The target, ribonuclease VapC from Halobacteria: MIFVDSWVWIEFFAADDRWRDAEAVLERIPERGGVVATTVLMEVRYRIGEKFDAERAERVVGTIQRFEELEVVPITADAALTAARLREKYYQRGERELSYADAIHLALAMMTGCETLFSGDPDFEGLDEIETEVI

The starting binder, a nanobody: QVQLQESGGGLVQPGGSLRLSCAASGSFRYVPAAGWYRQTPGNQRELVATIFGNGRIEYADSLKGRFTISRENAENTVYLQMNSLKPEDTAIYYCKYIALGRGLTTDDYWGQGTQVTVSS

Here is the predicted structure of the unmutated complex.
Amino acid sequence: MIFVDSWVWIEFFAADDRWRDAEAVLERIPERGGVVATTVLMEVRYRIGEKFDAERAERVVGTIQRFEELEVVPITADAALTAARLREKYYQRGERELSYADAIHLALAMMTGCETLFSGDPDFEGLDEIETEVI
Amino acid sequence: QVQLQESGGGLVQPGGSLRLSCAASGSFRYVPAAGWYRQTPGNQRELVATIFGNGRIEYADSLKGRFTISRENAENTVYLQMNSLKPEDTAIYYCKYIALGRGLTTDDYWGQGTQVTVSS
Repeated sequence: MIFVDSWVWIEFFAADDRWRDAEAVLERIPERGGVVATTVLMEVRYRIGEKFDAERAERVVGTIQRFEELEVVPITADAALTAARLREKYYQRGERELSYADAIHLALAMMTGCETLFSGDPDFEGLDEIETEVI
Repeated sequence: QVQLQESGGGLVQPGGSLRLSCAASGSFRYVPAAGWYRQTPGNQRELVATIFGNGRIEYADSLKGRFTISRENAENTVYLQMNSLKPEDTAIYYCKYIALGRGLTTDDYWGQGTQVTVSS
């Protein structure tokens, strides 16, 4: 299984400069199985709505949720506390500004047994807990 | 299920103008890109212009300023305004849509092509 960070979904659905690179990640989900957190849905809904409009954002989130090979996992208390420790470990102002949502995504990727976390955010580079592929 | 119909091609004198239209039938869930390519006999199709879902536009460098791509708000029709046409613009012009298929991958959809002939 692979964890697909919000960056990938937003880049793809916004048709931003690297949307083809984002698509290449999404193409792996049918074969490998994909995982996202419910916070990914929140971030995608917010960012697509901000860039375009609420109607498009709702269509995008609906498309993501209907994808069969993708598991949408909720945030448990254990995941939240794990995320807090990961952020304590990795957050450095001006160096690696790992957000609360990014730390949650990392925690859930670990706890669901994902092989790789995919993102375009360099804050995910070189982590000890899981292999990351920053595109 | 997705069909593209080009129109607006034809014969025009050098310096003239044409407006190509590409109408898509059916409903696309997501169209990250649509555009125009052209092809002369014995050559590969070359990019003319692409308009992306976020409104960003790319032109082939040699054509910028003479050609303008645009899209209807509903995203069912893409236009190419071609001005200051030259004999070297003579080609078959193909509409291309990149649209989300049944999964999370996009597919390329091509029209049948419309002939543009610029006679010297």

The site was largely helical. Target F12, F13 and W19 offered aromatic surface beside a loop at A15–D17, while W9, L26, I29 and F67 formed a hydrophobic patch near the acidic E23 and E27. Numbering is sequential along each chain, not by an antibody scheme. Every structure and outcome here reflects a computed prediction, not a laboratory measurement. Each round changed the reference, meaning the best design so far.

## Round 1: Y30W, T106F

The Y30W/T106F variant was predicted to bind less strongly than the starting design. In CDR1, Y30 had hydrogen-bonded to the backbone of target F12 and A15; in CDR3, T106 had bonded to target R20 and E23. Both changes removed a hydroxyl, but the variant could not be placed reliably, and their effects were inseparable.

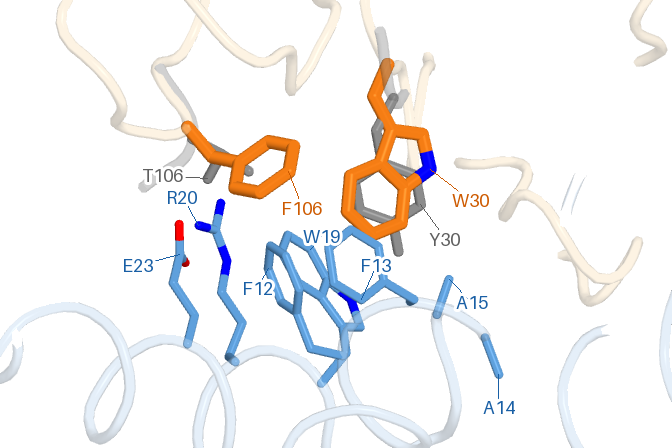
Y30W and T106F laid onto the earlier pose near target F12, A15 and E23, with old side chains gray, new ones orange and target residues blue. Dashes in these pictures mark polar contacts in a single prediction; some don't hold up in repeat predictions, and the text doesn't count them.

## Round 2: Y30R, L100I

Y30R with L100I was expected to weaken binding. Binder Y30 had rested against target F12 and F13, and L100 of CDR3 against F12. Losing the ring or shifting the aliphatic branch may have spoiled that fit, although no dependable structure emerged.

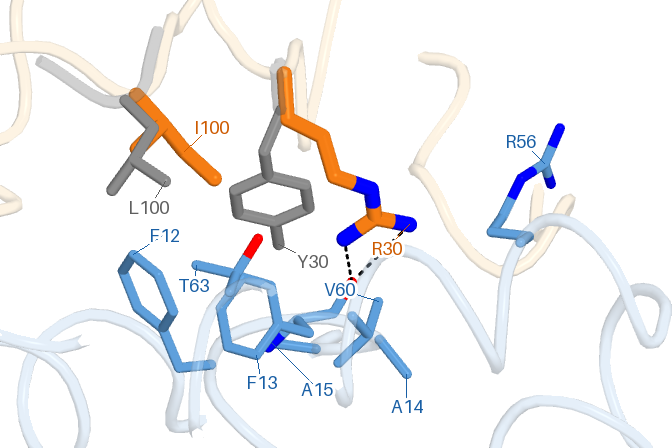
Y30R and L100I near target F12, F13 and T63.

## Round 3: I98P, L100Y, T105P

With I98P, L100Y and T105P introduced, predicted affinity fell. The original CDR3 residues had met target W19, F12 and E27, respectively. The prolines may have distorted the loop, but the new arrangement was too uncertain to tell.

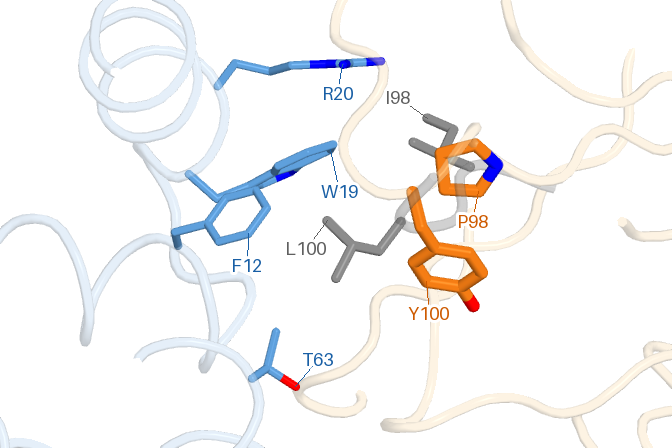
L100Y and I98P laid onto the earlier pose near target F12 and W19.

## Round 4: R29L, G53V

R29L with G53V made for a better predicted binder, which became the reference. Binder position 29 in CDR1 only grazed the target before and after. In CDR2, valine packed against target F52, which glycine had scarcely reached. This added hydrophobic contact plausibly outweighed binder L100's lost contact with target F12, though neither change was tested alone.

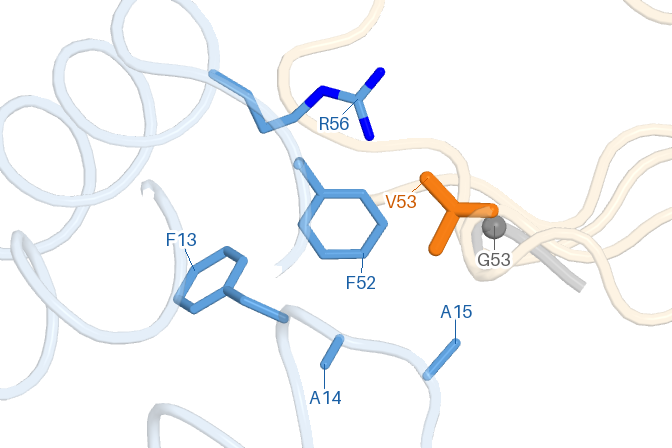
G53V beside target A15 and F52.

## Round 5: N54L, T105H

The N54L/T105H variant was modelled as binding less strongly. In CDR2, leucine traded asparagine's hydrogen bond to the target A15 backbone for packing against target A14, K51 and F52. Binder H105 settled against target E27, which threonine had only brushed. The extra packing apparently did not repay the lost bond.

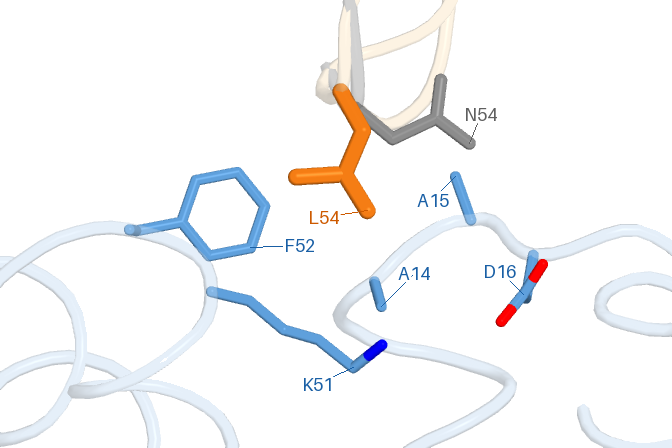
N54L among target A14, A15, K51 and F52.

## Round 6: P32K

P32K was expected to weaken binding. The CDR1 proline had lain against target W19; lysine kept that contact, reached target F12 and A15, and bonded to the F12 backbone. However, binder Y30 lost its bonds to target F12 and A15 and its packing on F12, suggesting that lysine gained its place at a neighbor's expense.

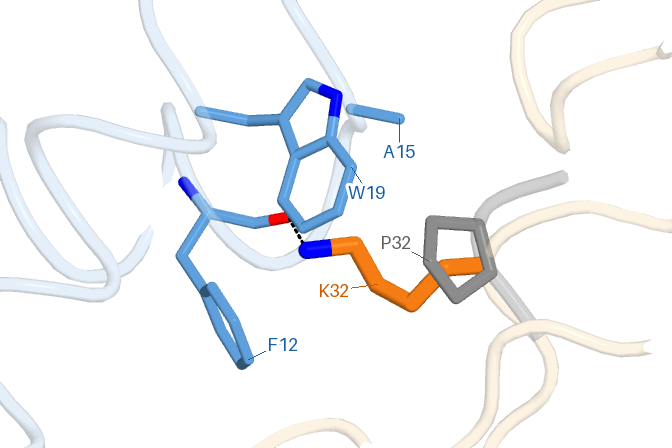
P32K beside target F12, A15 and W19.

## Round 7: N54H

With N54H introduced, computed affinity fell. Histidine can form hydrogen bonds, but its ring may not have reproduced asparagine's approach to the target A15 backbone. No trustworthy pose was available to check this.

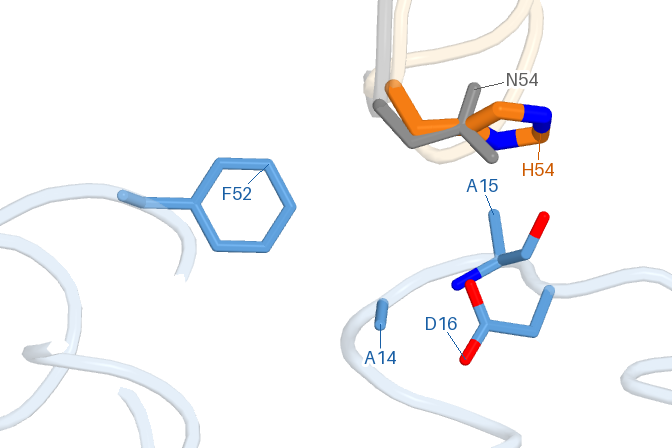
N54H near target A15 and D16.

## Round 8: Y30K

Y30K made for a far worse predicted binder, with no well-defined placement. In the reference, tyrosine packed against target F12 and F13 and bonded to the backbone of F12, F13 and A15. A flexible, charged chain presumably could not replace a rigid ring with a polar tip.

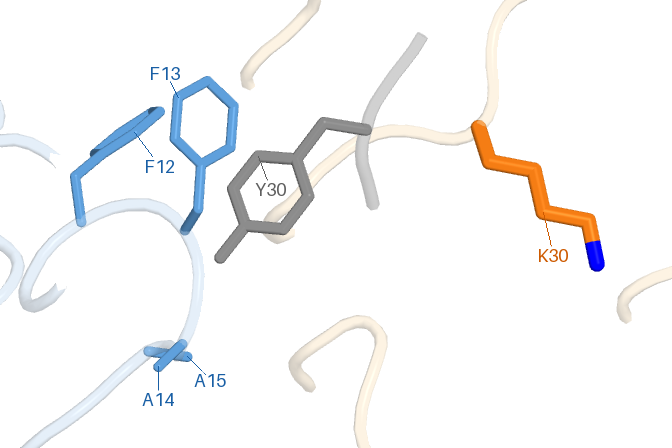
Y30K near target F12, F13 and A15.

## Round 9: Y30D, V53W

The Y30D/V53W variant was predicted to bind far less strongly. Aspartate removed the ring beside target F12 and F13, while tryptophan added bulk where valine had met target F52. Either could have contributed, and the variant's contacts remained unresolved.

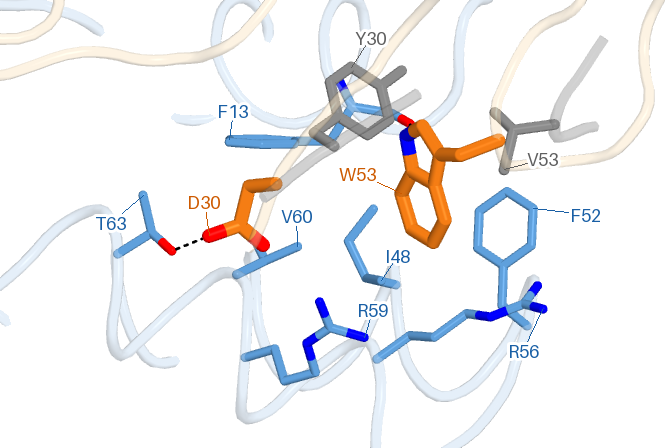
V53W and Y30D near target F13, F52 and R56.

## Round 10: T105K

T105K was expected to improve binding greatly, and it joined the reference. Threonine in CDR3 had only skimmed target E23 and E27, whereas lysine lay against E27. Its reach and positive charge likely suited this acidic stretch of helix; later models showed a salt bridge to E27.

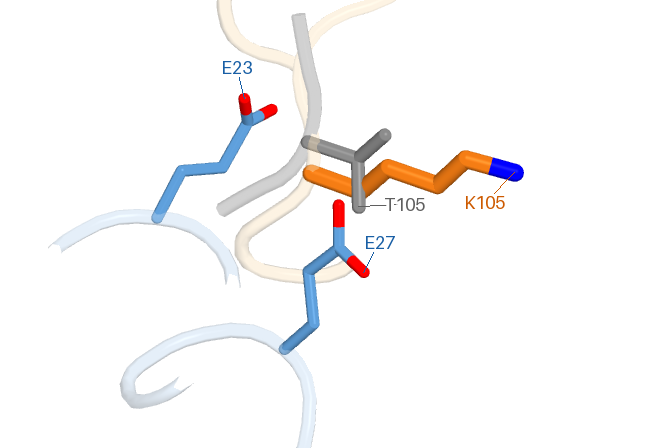
T105K beside target E23 and E27.

## Round 11: P32V, V53I, T106H

With P32V, V53I and T106H introduced, predicted affinity fell sharply. Binder V32 added contact with target F12, and I53 moved from target F52 to target R56. Binder H106 bonded to target E23 and E27 but lacked threonine's bond to R20 and its backbone bond to E23. The salt bridge from binder R56 to target D17 also vanished. These polar losses may have mattered, but no single change could be blamed.

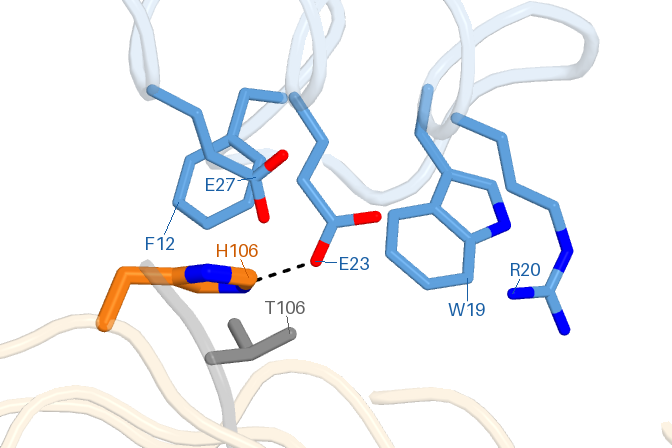
T106H among target F12, R20, E23 and E27.

## Round 12: F28S, P32F, L104F

Together, F28S, P32F and L104F made for a better predicted binder, and all were carried forward. Binder F32 extended proline's contact with target W19 to F12 and F13. In CDR3, F104 kept leucine's contacts with target W9, L26, I29 and F67 and added F13, T63 and I64. Fuller hydrophobic packing seemingly outweighed the backbone bond to target R59 lost at CDR1 position 28.

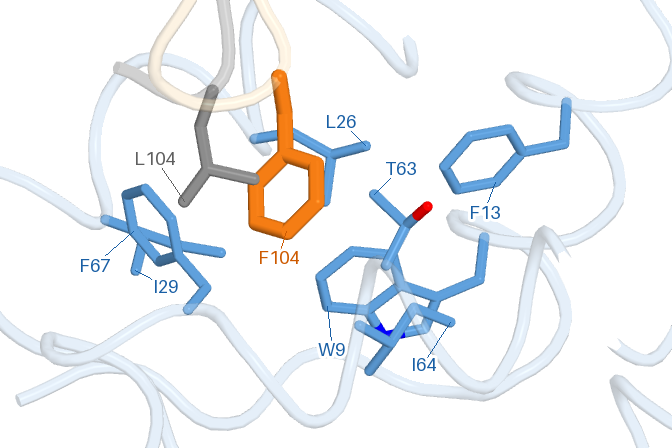
L104F among target W9, F13, L26, I29 and F67.

## Round 13: L100P

The L100P variant was computed to bind far less strongly, and it found no reliable pose. Leucine had touched target F12. Proline is shorter and constrains the backbone, so it may have both removed that contact and reshaped CDR3.

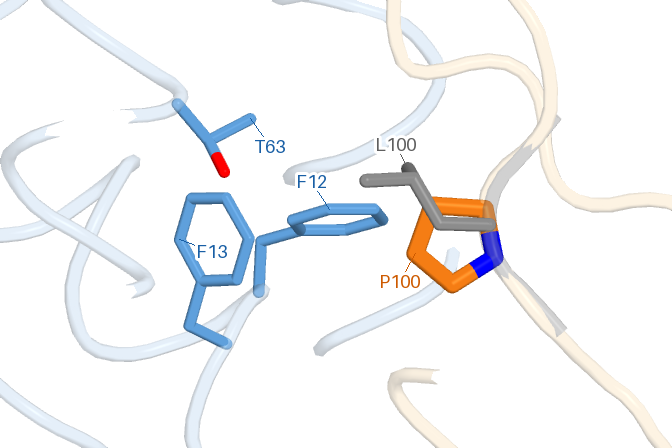
L100P near target F12 and F13.

## Round 14: F32Y

F32Y was expected to weaken binding greatly. Tyrosine bonded to the target F12 backbone and touched A15 but left F13. Binder F52, V53 and N54 lost contacts with target W19, A14 and D16, respectively. Accommodating the hydroxyl apparently unsettled CDR2.

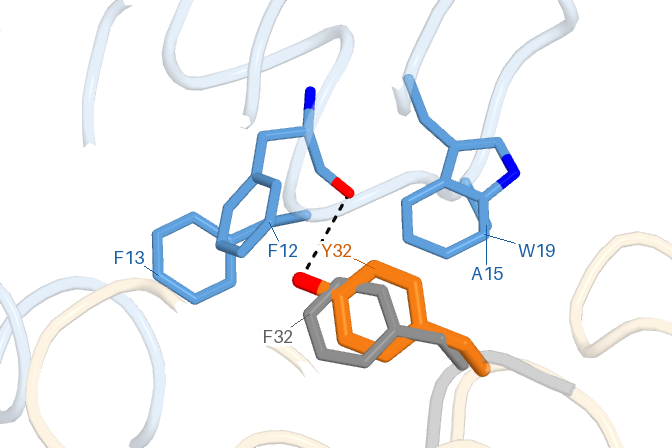
F32Y among target F12, F13, A15 and W19.

## Round 15: F32N

With F32N introduced, modelled affinity fell. Asparagine also bonded to the target F12 backbone but retained packing only against W19, while binder F104 lost target W9, F13 and T63. As with lysine and tyrosine, a hydrogen bond from this position seemed not to repay the disruption around it.

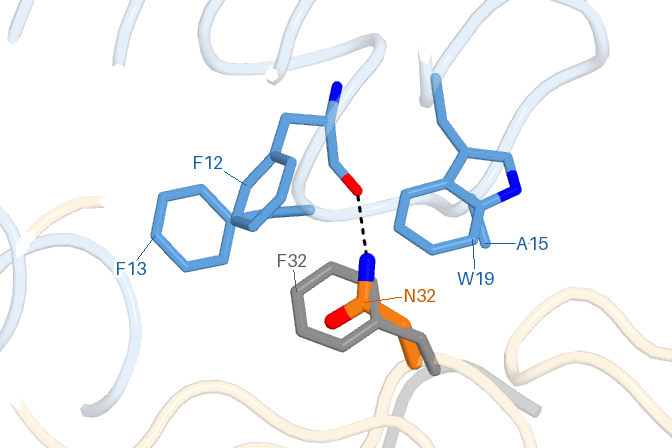
F32N beside target F12, F13 and W19.

## Round 16: I98D, G103V

I98D with G103V made for a far worse predicted binder. Both CDR3 positions had been marginal contacts. Aspartate found no stable partner, and valine met target F67, but binder K105 lost its salt bridge to target E27, F104 its contact with target I29, and N54 its bond to target D16. Either change may have altered the loop's shape.

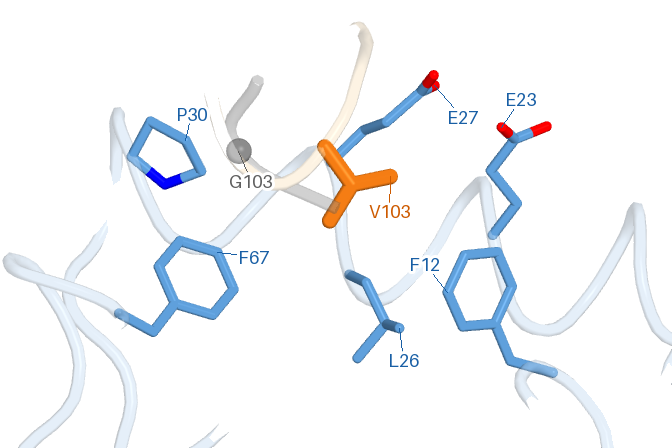
G103V near target E27, P30 and F67.

## Round 17: V53A, N54W, F104Y

The V53A/N54W/F104Y variant was predicted to bind far less strongly. The changes trimmed a side chain lying against target A14 and F52, replaced the asparagine bonded to target A15 and D16, and added a hydroxyl to the ring in the hydrophobic patch. Each was a plausible cost, but the structure was too uncertain to distinguish them.

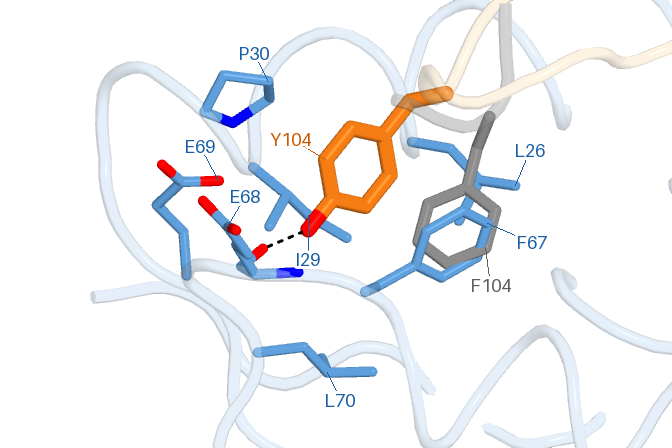
F104Y near target L26, I29 and F67.

## Round 18: N54K

N54K was expected to weaken binding. Lysine formed a salt bridge with target D16 and packed against A14 and F52, but it lost the A15 backbone bond and approached the like-charged target K51. Binder R56 also lost its bond to target A15. The new ion pair apparently could not offset these costs.

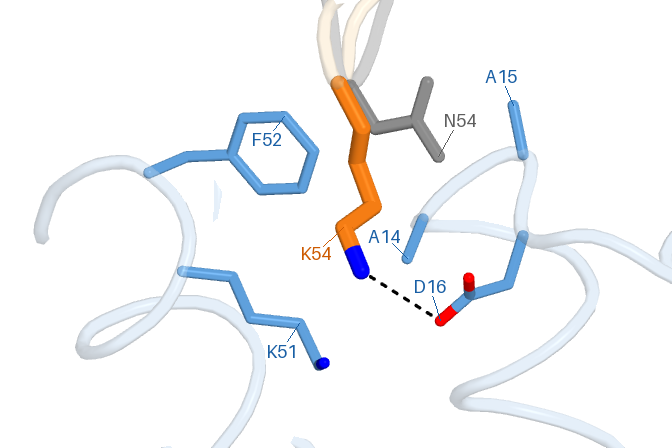
N54K among target A15, D16 and K51.

## The resulting design

The best design overall came from round 12. It carried F28S, R29L, P32F, G53V, L104F and T105K, had a confidently modelled interface, and was predicted to bind far better than the start.

Its sequence: QVQLQESGGGLVQPGGSLRLSCAASGSSLYVFAAGWYRQTPGNQRELVATIFVNGRIEYADSLKGRFTISRENAENTVYLQMNSLKPEDTAIYYCKYIALGRGFKTDDYWGQGTQVTVSS

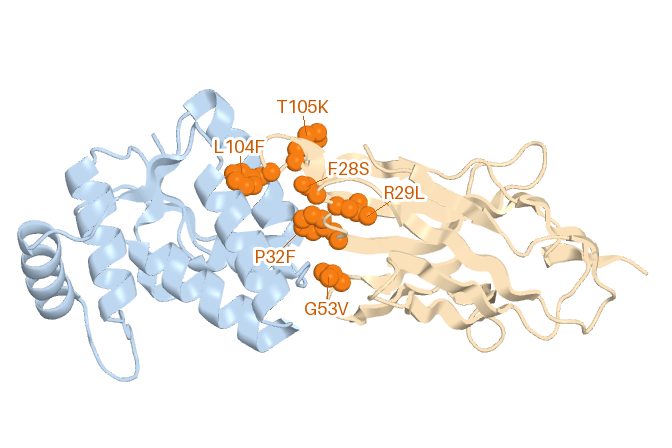
The final complex, with the target pale blue, the binder pale orange and side chains that differ from the start as orange spheres.

The predictions favored phenylalanine at binder position 32, against target F12, F13 and W19, and at 104, in the patch around target W9 and F67. Smaller hydrophobic residues supported them: V53 against target F52, and L100 against target F12. The gains at 53 and 104 were seen only alongside other changes.

The favored polar contacts came from binder Y30 to the target backbone at F13, N54 to target A15 and D16, and T106 to target R20 and E23. Positive side chains at binder positions 56 and 105 paired with target D17 and E27. The predictions disfavored replacing Y30 or N54, placing polar groups at 32, and introducing proline at the CDR3 positions tried. New contacts generally did not pay when they displaced the hydrogen bonds already holding the target's backbone.